Biochemist: The target is a DUF829-domain-containing protein from leotiomyceta, possibly just one domain of it, and the binder is a 92-residue minibinder.

Target sequence: MPSNAPAPAPATATKPLSFMEKVGPLVFFYRPSETSSIDAAFQPRLIIISSWTDARDVHIAKYIAKYQALYLAAQLLLLKSTMDCIVRPAQIGPAMRVAASAVRTAFQKPVLSSSPPPLLVHAFSNGGSSSIANLYEQFAATAGPDDDKGLPPHVTIFDSCPGLFRIPRAVAFVSVGLPFFQQLIIAPFLYAFAAFWTASMTLGLLPNSLASWYKSHNEHLGNTAEVRRVYIYSAADALTDHKDVETHAAEAKTKGFSVTLEKYEGSAHVAHLRKDEPRYWDIVKRTIGS

Starting binder: MSEEEAREALLEFLEEFMELAAKALSGEISPDEALKELEKLFKKKMKKVDDEDDDSDEAEDKRQIMKFKYFFLYQMHKGKIVILKAVLKALS

Predicted starting complex, target first:
């Protein structure tokens, strides 16, 4: 007997996501046990959770557990992000090639109904949205002659993403927590260092991958089947500038994407769920069900 | 790690990065050696932040902030060293 019958981990498990199978670098998969085929007809076939950089499993599990409870027949694909991959972004592509294979496998059987859309993409932070940008690329790049080059019809939830790098914001962010006098002393050095970073990207000595990935959600052929998009974000986010999120959404609207902005008040980076949990899941359900 | 310890660790990290850049500028180490040592230092600091045994929501928020402070400092110094490498190549 194969030992591939997954069961949801209890809430008190020592390792909260231990029930998920690692199928590649950064890529984890859950197939629900065989249940009534009636449940399968009214929910997404696959839910991709693309987590924020170096997220601990206990915090990811809050989202995974709720998705398991809401959509009993849905397969789950967890894409992790690590700081190591952020500093060496060439490693992201090979990992997302495995994710692309998992998505293609999940959709080998034809989709008979587009309502609800059969795929949900839930990306957190620039780490998560960067993983998804690489998934578009790998899904298209690994398509055979008869394969789709774009993701199946889907909805996208952007939580605290996408954003861009900006020098004054990076300097202010690095300085947070220092006494004012020390901020004054260090500021000239930080601006000089930020200028070297910017110059290196402008001269092509370092990649500007974040800008490329930011644009790909609105431009990549792998994302042309997106039917609805929601941005969940806050002006209180110290890491992702809410203005970058709003600019991205406005551009998406001009390009014909169906976009909803869900601006929270006072919530921190990727902390919108704990700020108002009923609202958060209502947003998710509305995005899927619309 | 207390807030004061986190602040002091950040200042030490900044000073250590400046020392590596100075060694590369003086020729004591090559730019490629400096880049390798910079990455080792960054990974050491990431591991120290990750080793904190606190899974609360507040600790998660603090770890995210601290890690990205180190990331921005790392990228800022890396930019300096890669420009130095390009200048030295152009002068050779």
């Amino acid at each position: 007997m194969p030992s591939n019958a997954p069961a949801p981990a209890p809430a008190t498990a020592t390792k909260p996501l231990s029930f998920m199978e690692k199928v590649g670098p950064l890529v984890f998969f859950y197939r629900p046990s065989e249940t009534s085929s009636i449940d399968a007809a009214f929910q997404p076939r696959l839910i991709i959770i693309s987590s924020w950089t170096d997220a601990r499993d206990v915090h990811i599990a809050k989202y995974i557990a709720k998705y398991q409870a809401l959509y009993l027949a849905a397969q789950l694909l967890l894409l992790k992000s690590t700081m190591d991959c952020i500093v060496r972004p060439a490693q992201i592509g090979p990992a997302m090639r495995v994710a692309a294979s998992a998505v293609r496998t999940a959709f080998q059987k034809p989709v008979l109904s587009s309502s609800p859309p059969p795929l949900l993409v839930h990306a957190f932070s620039n780490g998560g949205s960067s993983s998804i940008a690489n998934l578009y690329e790998q899904f298209a790049a690994t398509a055979g002659p008869d394969d789709d080059k774009g993701l199946p019809p889907h909805v996208t939830i952007f939580d605290s993403c996408p954003g861009l790098f900006r020098i004054p914001r990076a300097v202010a962010f690095v300085s947070v927590g220092l006494p004012f006098f020390q901020q004054l002393i260090i500021a000239p050095f930080l601006y000089a260092f930020a200028a070297f970073w910017t110059a290196s990207m402008t001269l092509g000595l370092l990649p500007n991958s974040l800008a490329s990935w930011y644009k790909s959600h609105n431009e990549h052929l792998g994302n042309t089947a997106e039917v609805r998009r929601v941005y969940i974000y806050s002006a209180a986010d110290a890491l992702t500038d809410h203005k970058d999120v709003e600019t991205h959404a406005a551009e998406a609207k001009t390009k014909g994407f169906s976009v909803t902005l869900e601006k929270y008040e006072g919530s921190a980076h990727v902390a919108h769920l704990r700020k108002d949990e009923p609202r958060y899941w209502d947003i998710v359900k509305r995005t899927i069900g619309s | 790690m207390s807030e004061e310890e986190a602040r002091e660790a950040l200042l030490e990290f900044l000073e250590e990065f400046m020392e590596l850049a100075a060694k590369a500028l003086s020729g004591e180490i090559s730019p490629d050696e400096a880049l390798k040592e910079l990455e080792k230092l960054f990974k050491k600091k990431m591991k120290k932040v990750d080793d904190e045994d606190d899974d609360s929501d507040e600790a998660e928020d603090k770890r995210q902030i601290m890690k990205f402070k180190y990331f921005f400092l790392y990228q800022m110094h890396k930019g300096k060293i890669v420009i130095l490498k390009a200048v030295l190549k152009a002068l050779s």

What is the site like?

Structural biologist: The target offers a hydrophobic stretch, including M83, V87, F173, F193 and W197, beside a polar patch around R56, H59 and R274. The binder's third helix spans both. Structures and effects on binding are all computed here, with nothing measured.

Biochemist: Each replacement is in the binder, and we compare it with the best design so far, the parent sequence. What does I65T do, where the third helix rests on the target's F173?

Structural biologist: Predicted binding is about the same. Threonine still reaches F173, so a smaller branched side chain seems sufficient. The parent sequence stays.

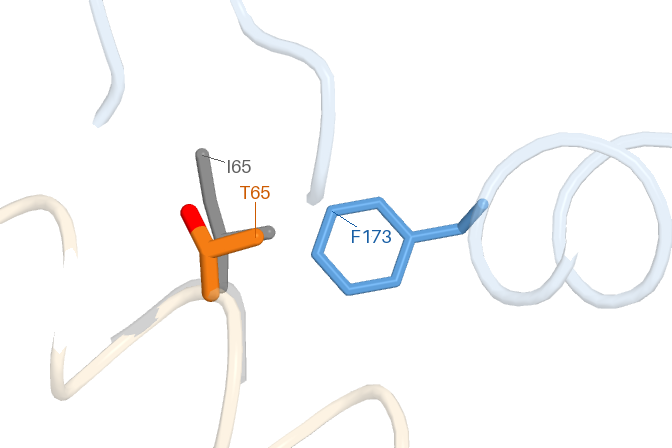
I65T beside the target's F173, with the old side chain gray, the new one orange and target residues blue. Each close-up shows one of several predicted models, with close polar atoms joined by dashes; some don't hold up in repeat predictions, and the text doesn't count them.

Biochemist: What about M18F, M46F, F68Y and I83M together? The original residues touch, respectively, the target's F193; M83; T53, M83, F173 and L239; and F196, A199 and S200.

Structural biologist: This design is predicted to bind worse. Both new phenylalanines add contacts, but Y68 loses the target's T53 and M83, and residue 83 trades its partners for L203. A hydroxyl may suit the greasy surroundings of 68 poorly, though no replacement is isolated.

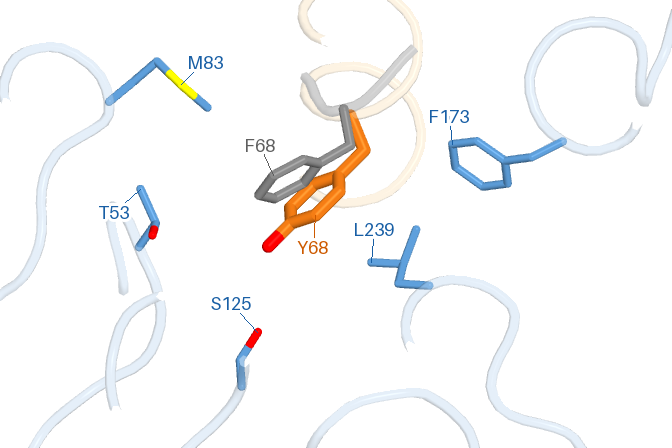
F68Y with the target's T53, M83, S125, F173 and L239.

Biochemist: E52D shortens a loop residue whose backbone hydrogen-bonds to the target's R56.

Structural biologist: Predicted binding hardly moves, and the replacement is left out. The bond persists, as one might expect when the backbone makes it.

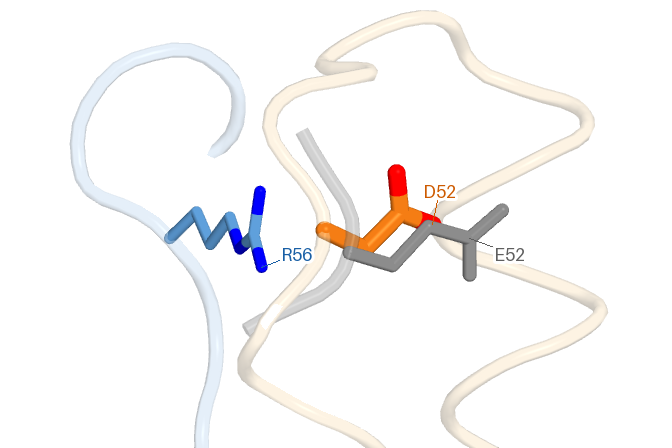
E52D near the target's R56.

Biochemist: Take E39L, F42L, I65T and K69E. On the target, the binder's E39 pairs with R88, F42 touches M83 and V87, and I65 touches F173. K69 lies against F173 and V174 and hydrogen-bonds to V176's backbone.

Structural biologist: It is expected to be a weaker binder. The salt bridge goes, L42 and T65 only graze the target, and E69 keeps just F173. Glutamate cannot donate lysine's hydrogen bond, one plausible cost among several.

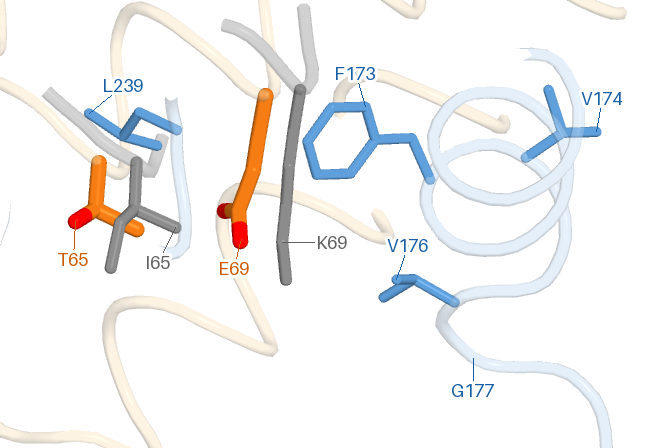
K69E and I65T with the target's F173, V174, V176, G177 and L239.

Biochemist: And R7M, D50S, Q64N and F68W? The binder's R7 touches the target's L178 and P179, and D50 sits near the target's like-charged D54, its backbone bonding to R56. Q64 contacts W52 and T53; F68 meets T53, M83, F173 and L239.

Structural biologist: Predicted binding is stronger, making this the parent sequence. W68 exchanges the target's T53 for I86, M7 keeps L178, and S50 retains the backbone bond without the charge. N64 makes little contact, while the binder's E60 gains contacts with W52 and R56. Fuller hydrophobic packing and less repulsion could both help, but the credit cannot be divided.

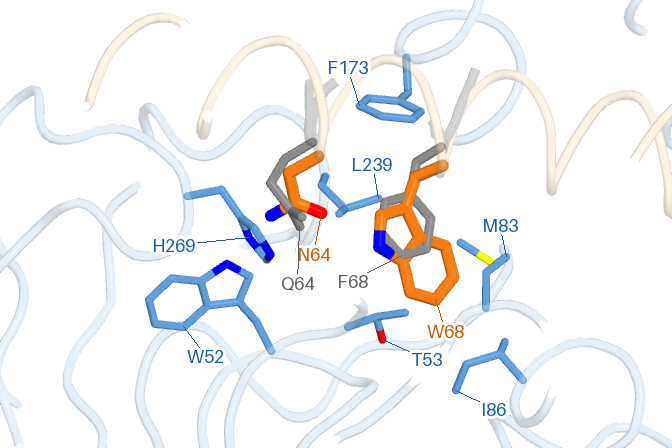
F68W and Q64N with the target's W52, T53, M83, I86, F173, L239 and H269.

Biochemist: Now E39K, K43H, K67F and K69L. The binder's E39 and K67 form salt bridges with the target's R88 and D54, K43 lies near R88, and K69 bonds to V176.

Structural biologist: This one is predicted to bind far worse. H43 gains a hydrogen bond to the target's D84, but both salt bridges and the V176 bond disappear, and K39 faces R88 with the same charge. Those losses probably add up.

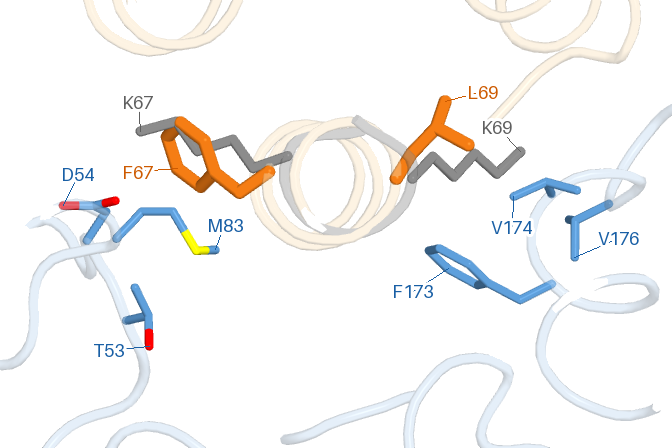
K69L and K67F with the target's T53, D54, M83, F173, V174 and V176.

Biochemist: What of E60Y alone? This third-helix glutamate nestles against the target's W52 and H59, hydrogen-bonding to W52 and the backbone of R56.

Structural biologist: Predicted binding is much weaker. Tyrosine still bonds to W52, but switches its backbone partner to the target's D54. The binder's loop loses two backbone bonds to R56 and its contact with V58, suggesting that the bulky ring disturbs this polar network.

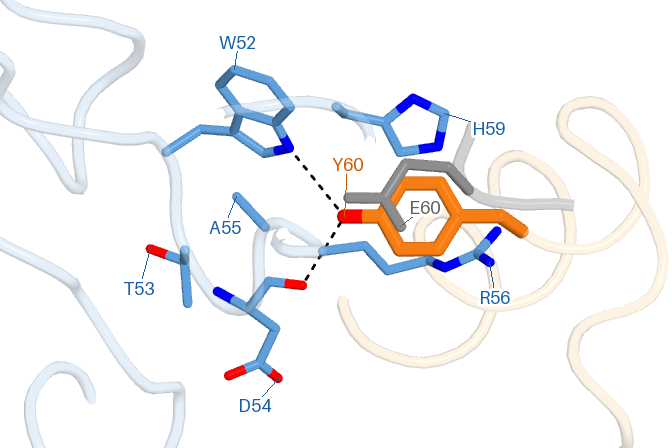
E60Y with the target's W52, T53, D54, A55, R56 and H59.

Biochemist: Late in the third helix, I83L changes a residue lying on the target's F196, A199 and S200.

Structural biologist: It is predicted to bind about as well, and is not adopted. Leucine keeps all three and adds L205, so either shape appears to fit.

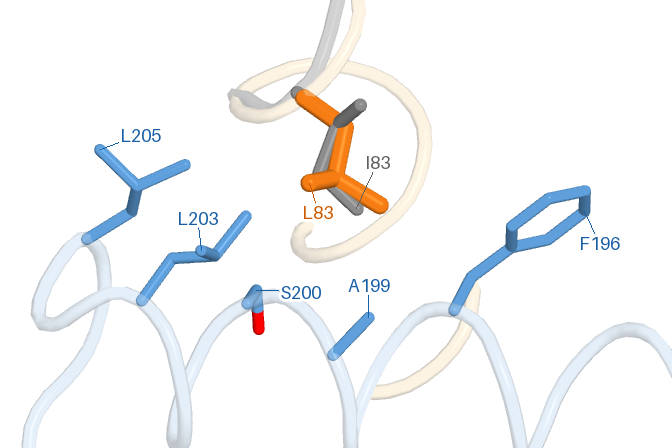
I83L with the target's F196, A199, S200, L203 and L205.

Biochemist: And K80F, where the lysine lies against the target's F193 and F196?

Structural biologist: That is expected to be a stronger binder, and it becomes the parent sequence. F80 keeps both partners, and an aromatic ring probably suits them better than a charged chain. The binder's first helix also gains contacts: L10 with V174, M18 with F189, and A21 with F193.

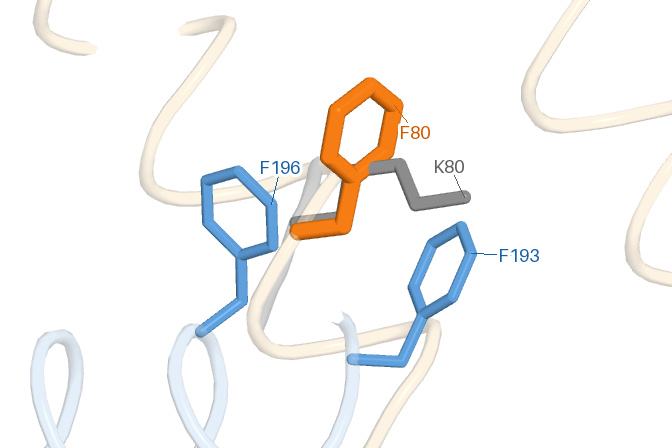
K80F with the target's F193 and F196.

Biochemist: Consider M7V, L14H, G79L and A86I. The binder's M7 touches the target's L178 and P179, and L14 touches I186. G79 only brushes the area around W197, and A86 brushes L205.

Structural biologist: The combination is predicted to bind worse. L79 now meets the target's F196, W197 and L206, but the binder's I86 finds no lasting partner. V7 shifts to G177 and L178, and H14 to F189. The first helix also loses V174 and F193, which may outweigh the gain.

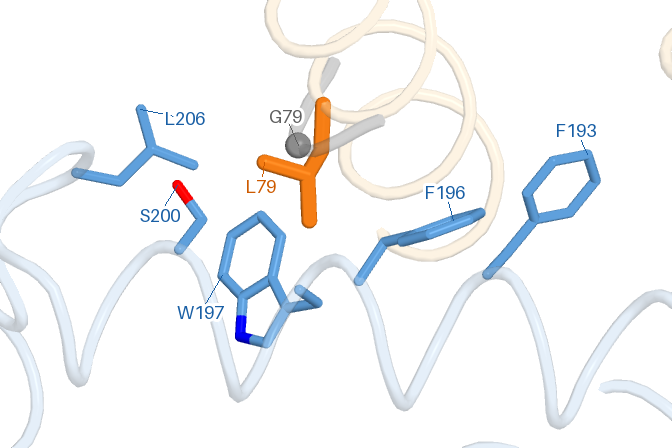
G79L with the target's F193, F196, W197, S200 and L206.

Biochemist: How about L11I, E39W, K69V and Q75I? The old residues contact the target's L178, R88, the F173 to V176 stretch, and W197, respectively.

Structural biologist: Predicted binding is weaker. I75 keeps W197 and W39 lies against V87 and R88, but I11 scarcely reaches L178. The R88 salt bridge and V176 bond vanish again. Either could matter, since these designs change 39 and 69 together.

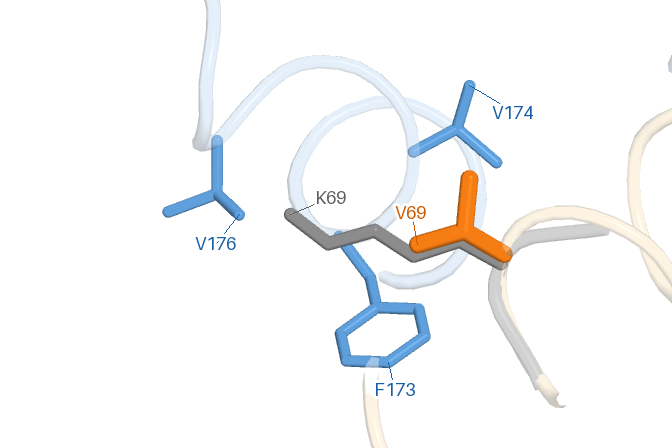
K69V with the target's F173, V174 and V176.

Biochemist: Does E52D behave differently in this parent sequence, where E52 still bonds to the target's R56?

Structural biologist: No, predicted binding is essentially unchanged. The backbone bond survives, and E52 stays.

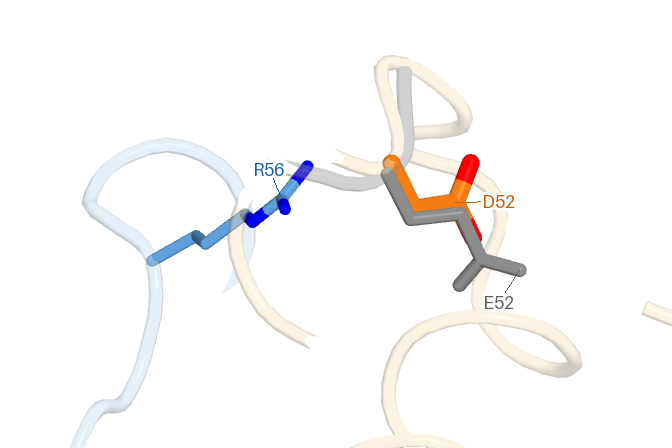
E52D beside the target's R56.

Biochemist: Then L14E, S56G, R63Y and Q75L. The binder's L14 touches the target's I186, S56 skims H59, R63 lies against the like-charged R56, and Q75 meets W197.

Structural biologist: This is expected to be a far weaker binder. L75 keeps W197 and G56 still skims H59, but E14 loses I186 and Y63 hardly touches R56. The binder's E60 releases W52 and pairs with R56. Putting charge by a hydrophobic surface and rearranging the polar patch are both plausible causes.

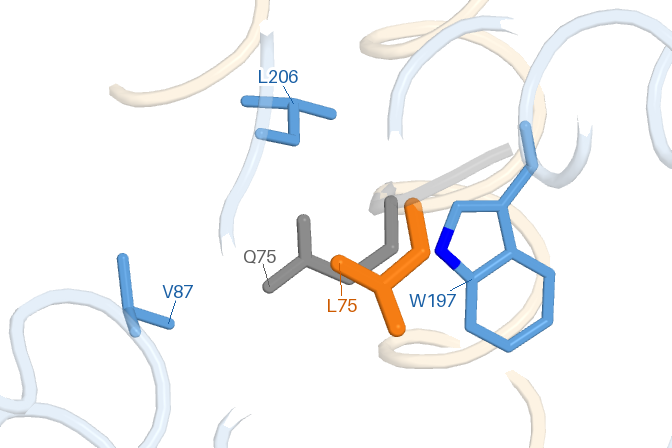
Q75L with the target's V87, W197 and L206.

Biochemist: What happens with D55I, D61E, R63E and Y74M? The binder's D55 pairs with the target's R56 and contacts V58 and H59. D61 pairs with R274, R63 adjoins R56, and Y74 touches V87.

Structural biologist: Predicted binding is comparable, so the parent sequence stands. I55 gives up the R56 salt bridge while E63 makes one, perhaps compensating. E61 and M74 keep their partners.

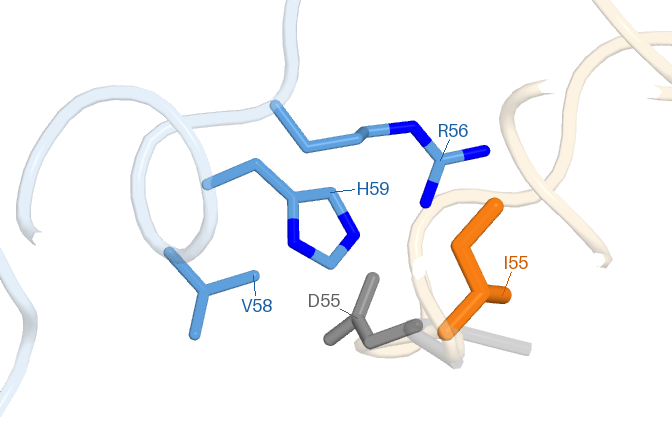
D55I with the target's R56, V58 and H59.

Biochemist: Take L11K, A21L, S56N and D57E. The binder's L11 and A21 touch the target's L178 and F193, and S56 skims H59. D57 hydrogen-bonds to H59 and pairs with K62 and R274.

Structural biologist: The design is predicted to bind worse. L21 keeps F193, N56 stays peripheral, and E57 retains both salt bridges but not the hydrogen bond. K11 has no stable partner, and the binder's E60 lets go of W52, so the cost may come from either region.

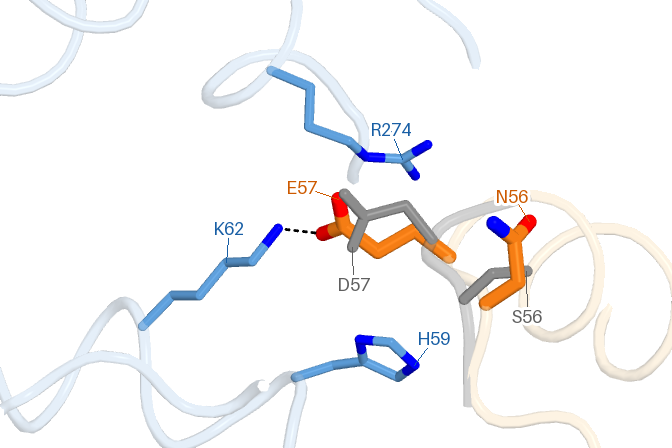
D57E and S56N with the target's H59, K62 and R274.

Biochemist: And L14Q, A21P, S56A and I65V? Those residues touch the target's I186, F193, H59 (lightly) and F173, respectively.

Structural biologist: Weaker binding is predicted. Q14 loses I186, while the others keep their contacts. Proline may also strain the first helix, though the contacts cannot show that.

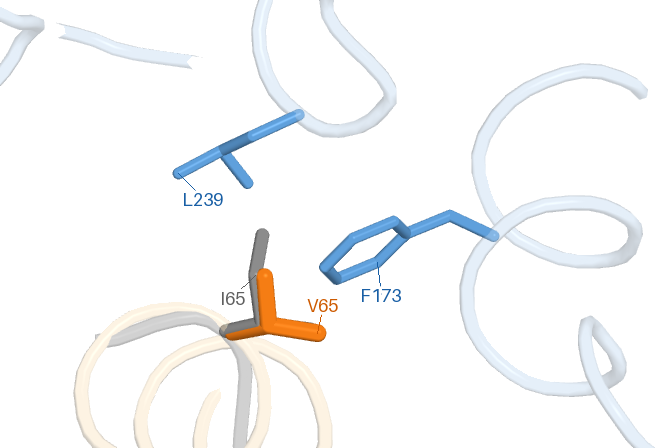
I65V with the target's F173 and L239.

Biochemist: What about I83L with F80 present? The binder's I83 still rests on the target's F196, A199 and S200.

Structural biologist: Predicted binding again stays level despite an added L205 contact, so isoleucine remains.

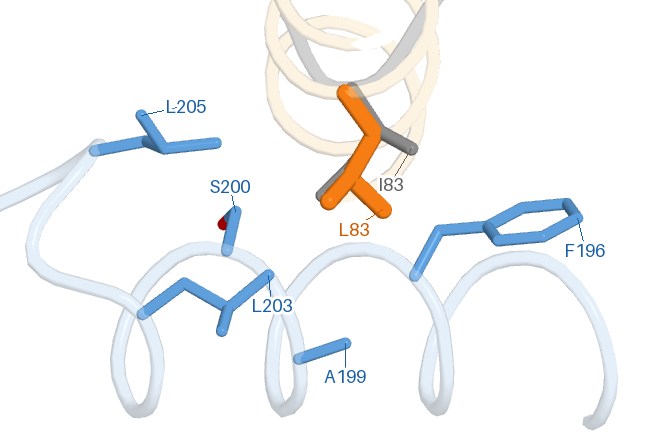
I83L among the target's F196, A199, S200, L203 and L205.

Biochemist: Which design comes out best?

Structural biologist: The one carrying R7M, D50S, Q64N, F68W and K80F. It is predicted to bind better than the start, with a confidently modelled interface.

Final binder: MSEEEAMEALLEFLEEFMELAAKALSGEISPDEALKELEKLFKKKMKKVSDEDDDSDEAEDKRNIMKWKYFFLYQMHKGFIVILKAVLKALS

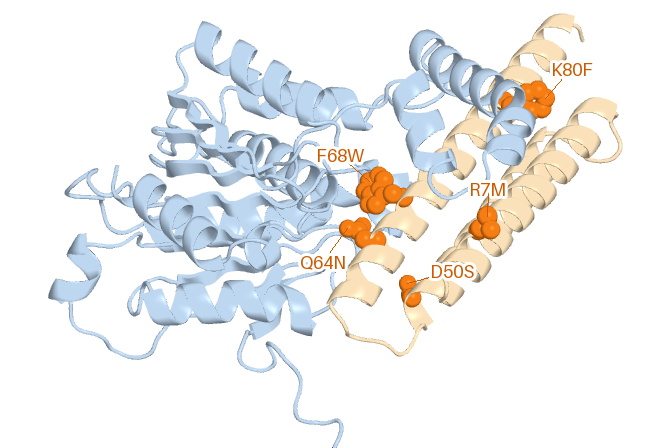
The whole final complex, with the target pale blue, the binder pale orange and side chains that differ from the start as orange spheres.

Biochemist: So what does this target want?

Structural biologist: The predictions favor a hydrophobic third-helix face, with W68, F71 and F72 against the target's M83, F173 and W197 region. The clearest single gain is an aromatic ring at 80, against the target's F193 and F196. Binder position 83 accepts isoleucine or leucine, 65 tolerates threonine, and 11 and 14 appear to prefer leucine.

At the polar patch, they favor keeping the binder's E60, with acidic residues at 57 and 61 facing the target's K62 and R274. E39, K67 and K69 look worth retaining, although that evidence comes from combined replacements. The things to avoid are tyrosine at 60 and, less certainly, polar residues at 11 or 14 and a positive charge at 39 opposite the target's R88.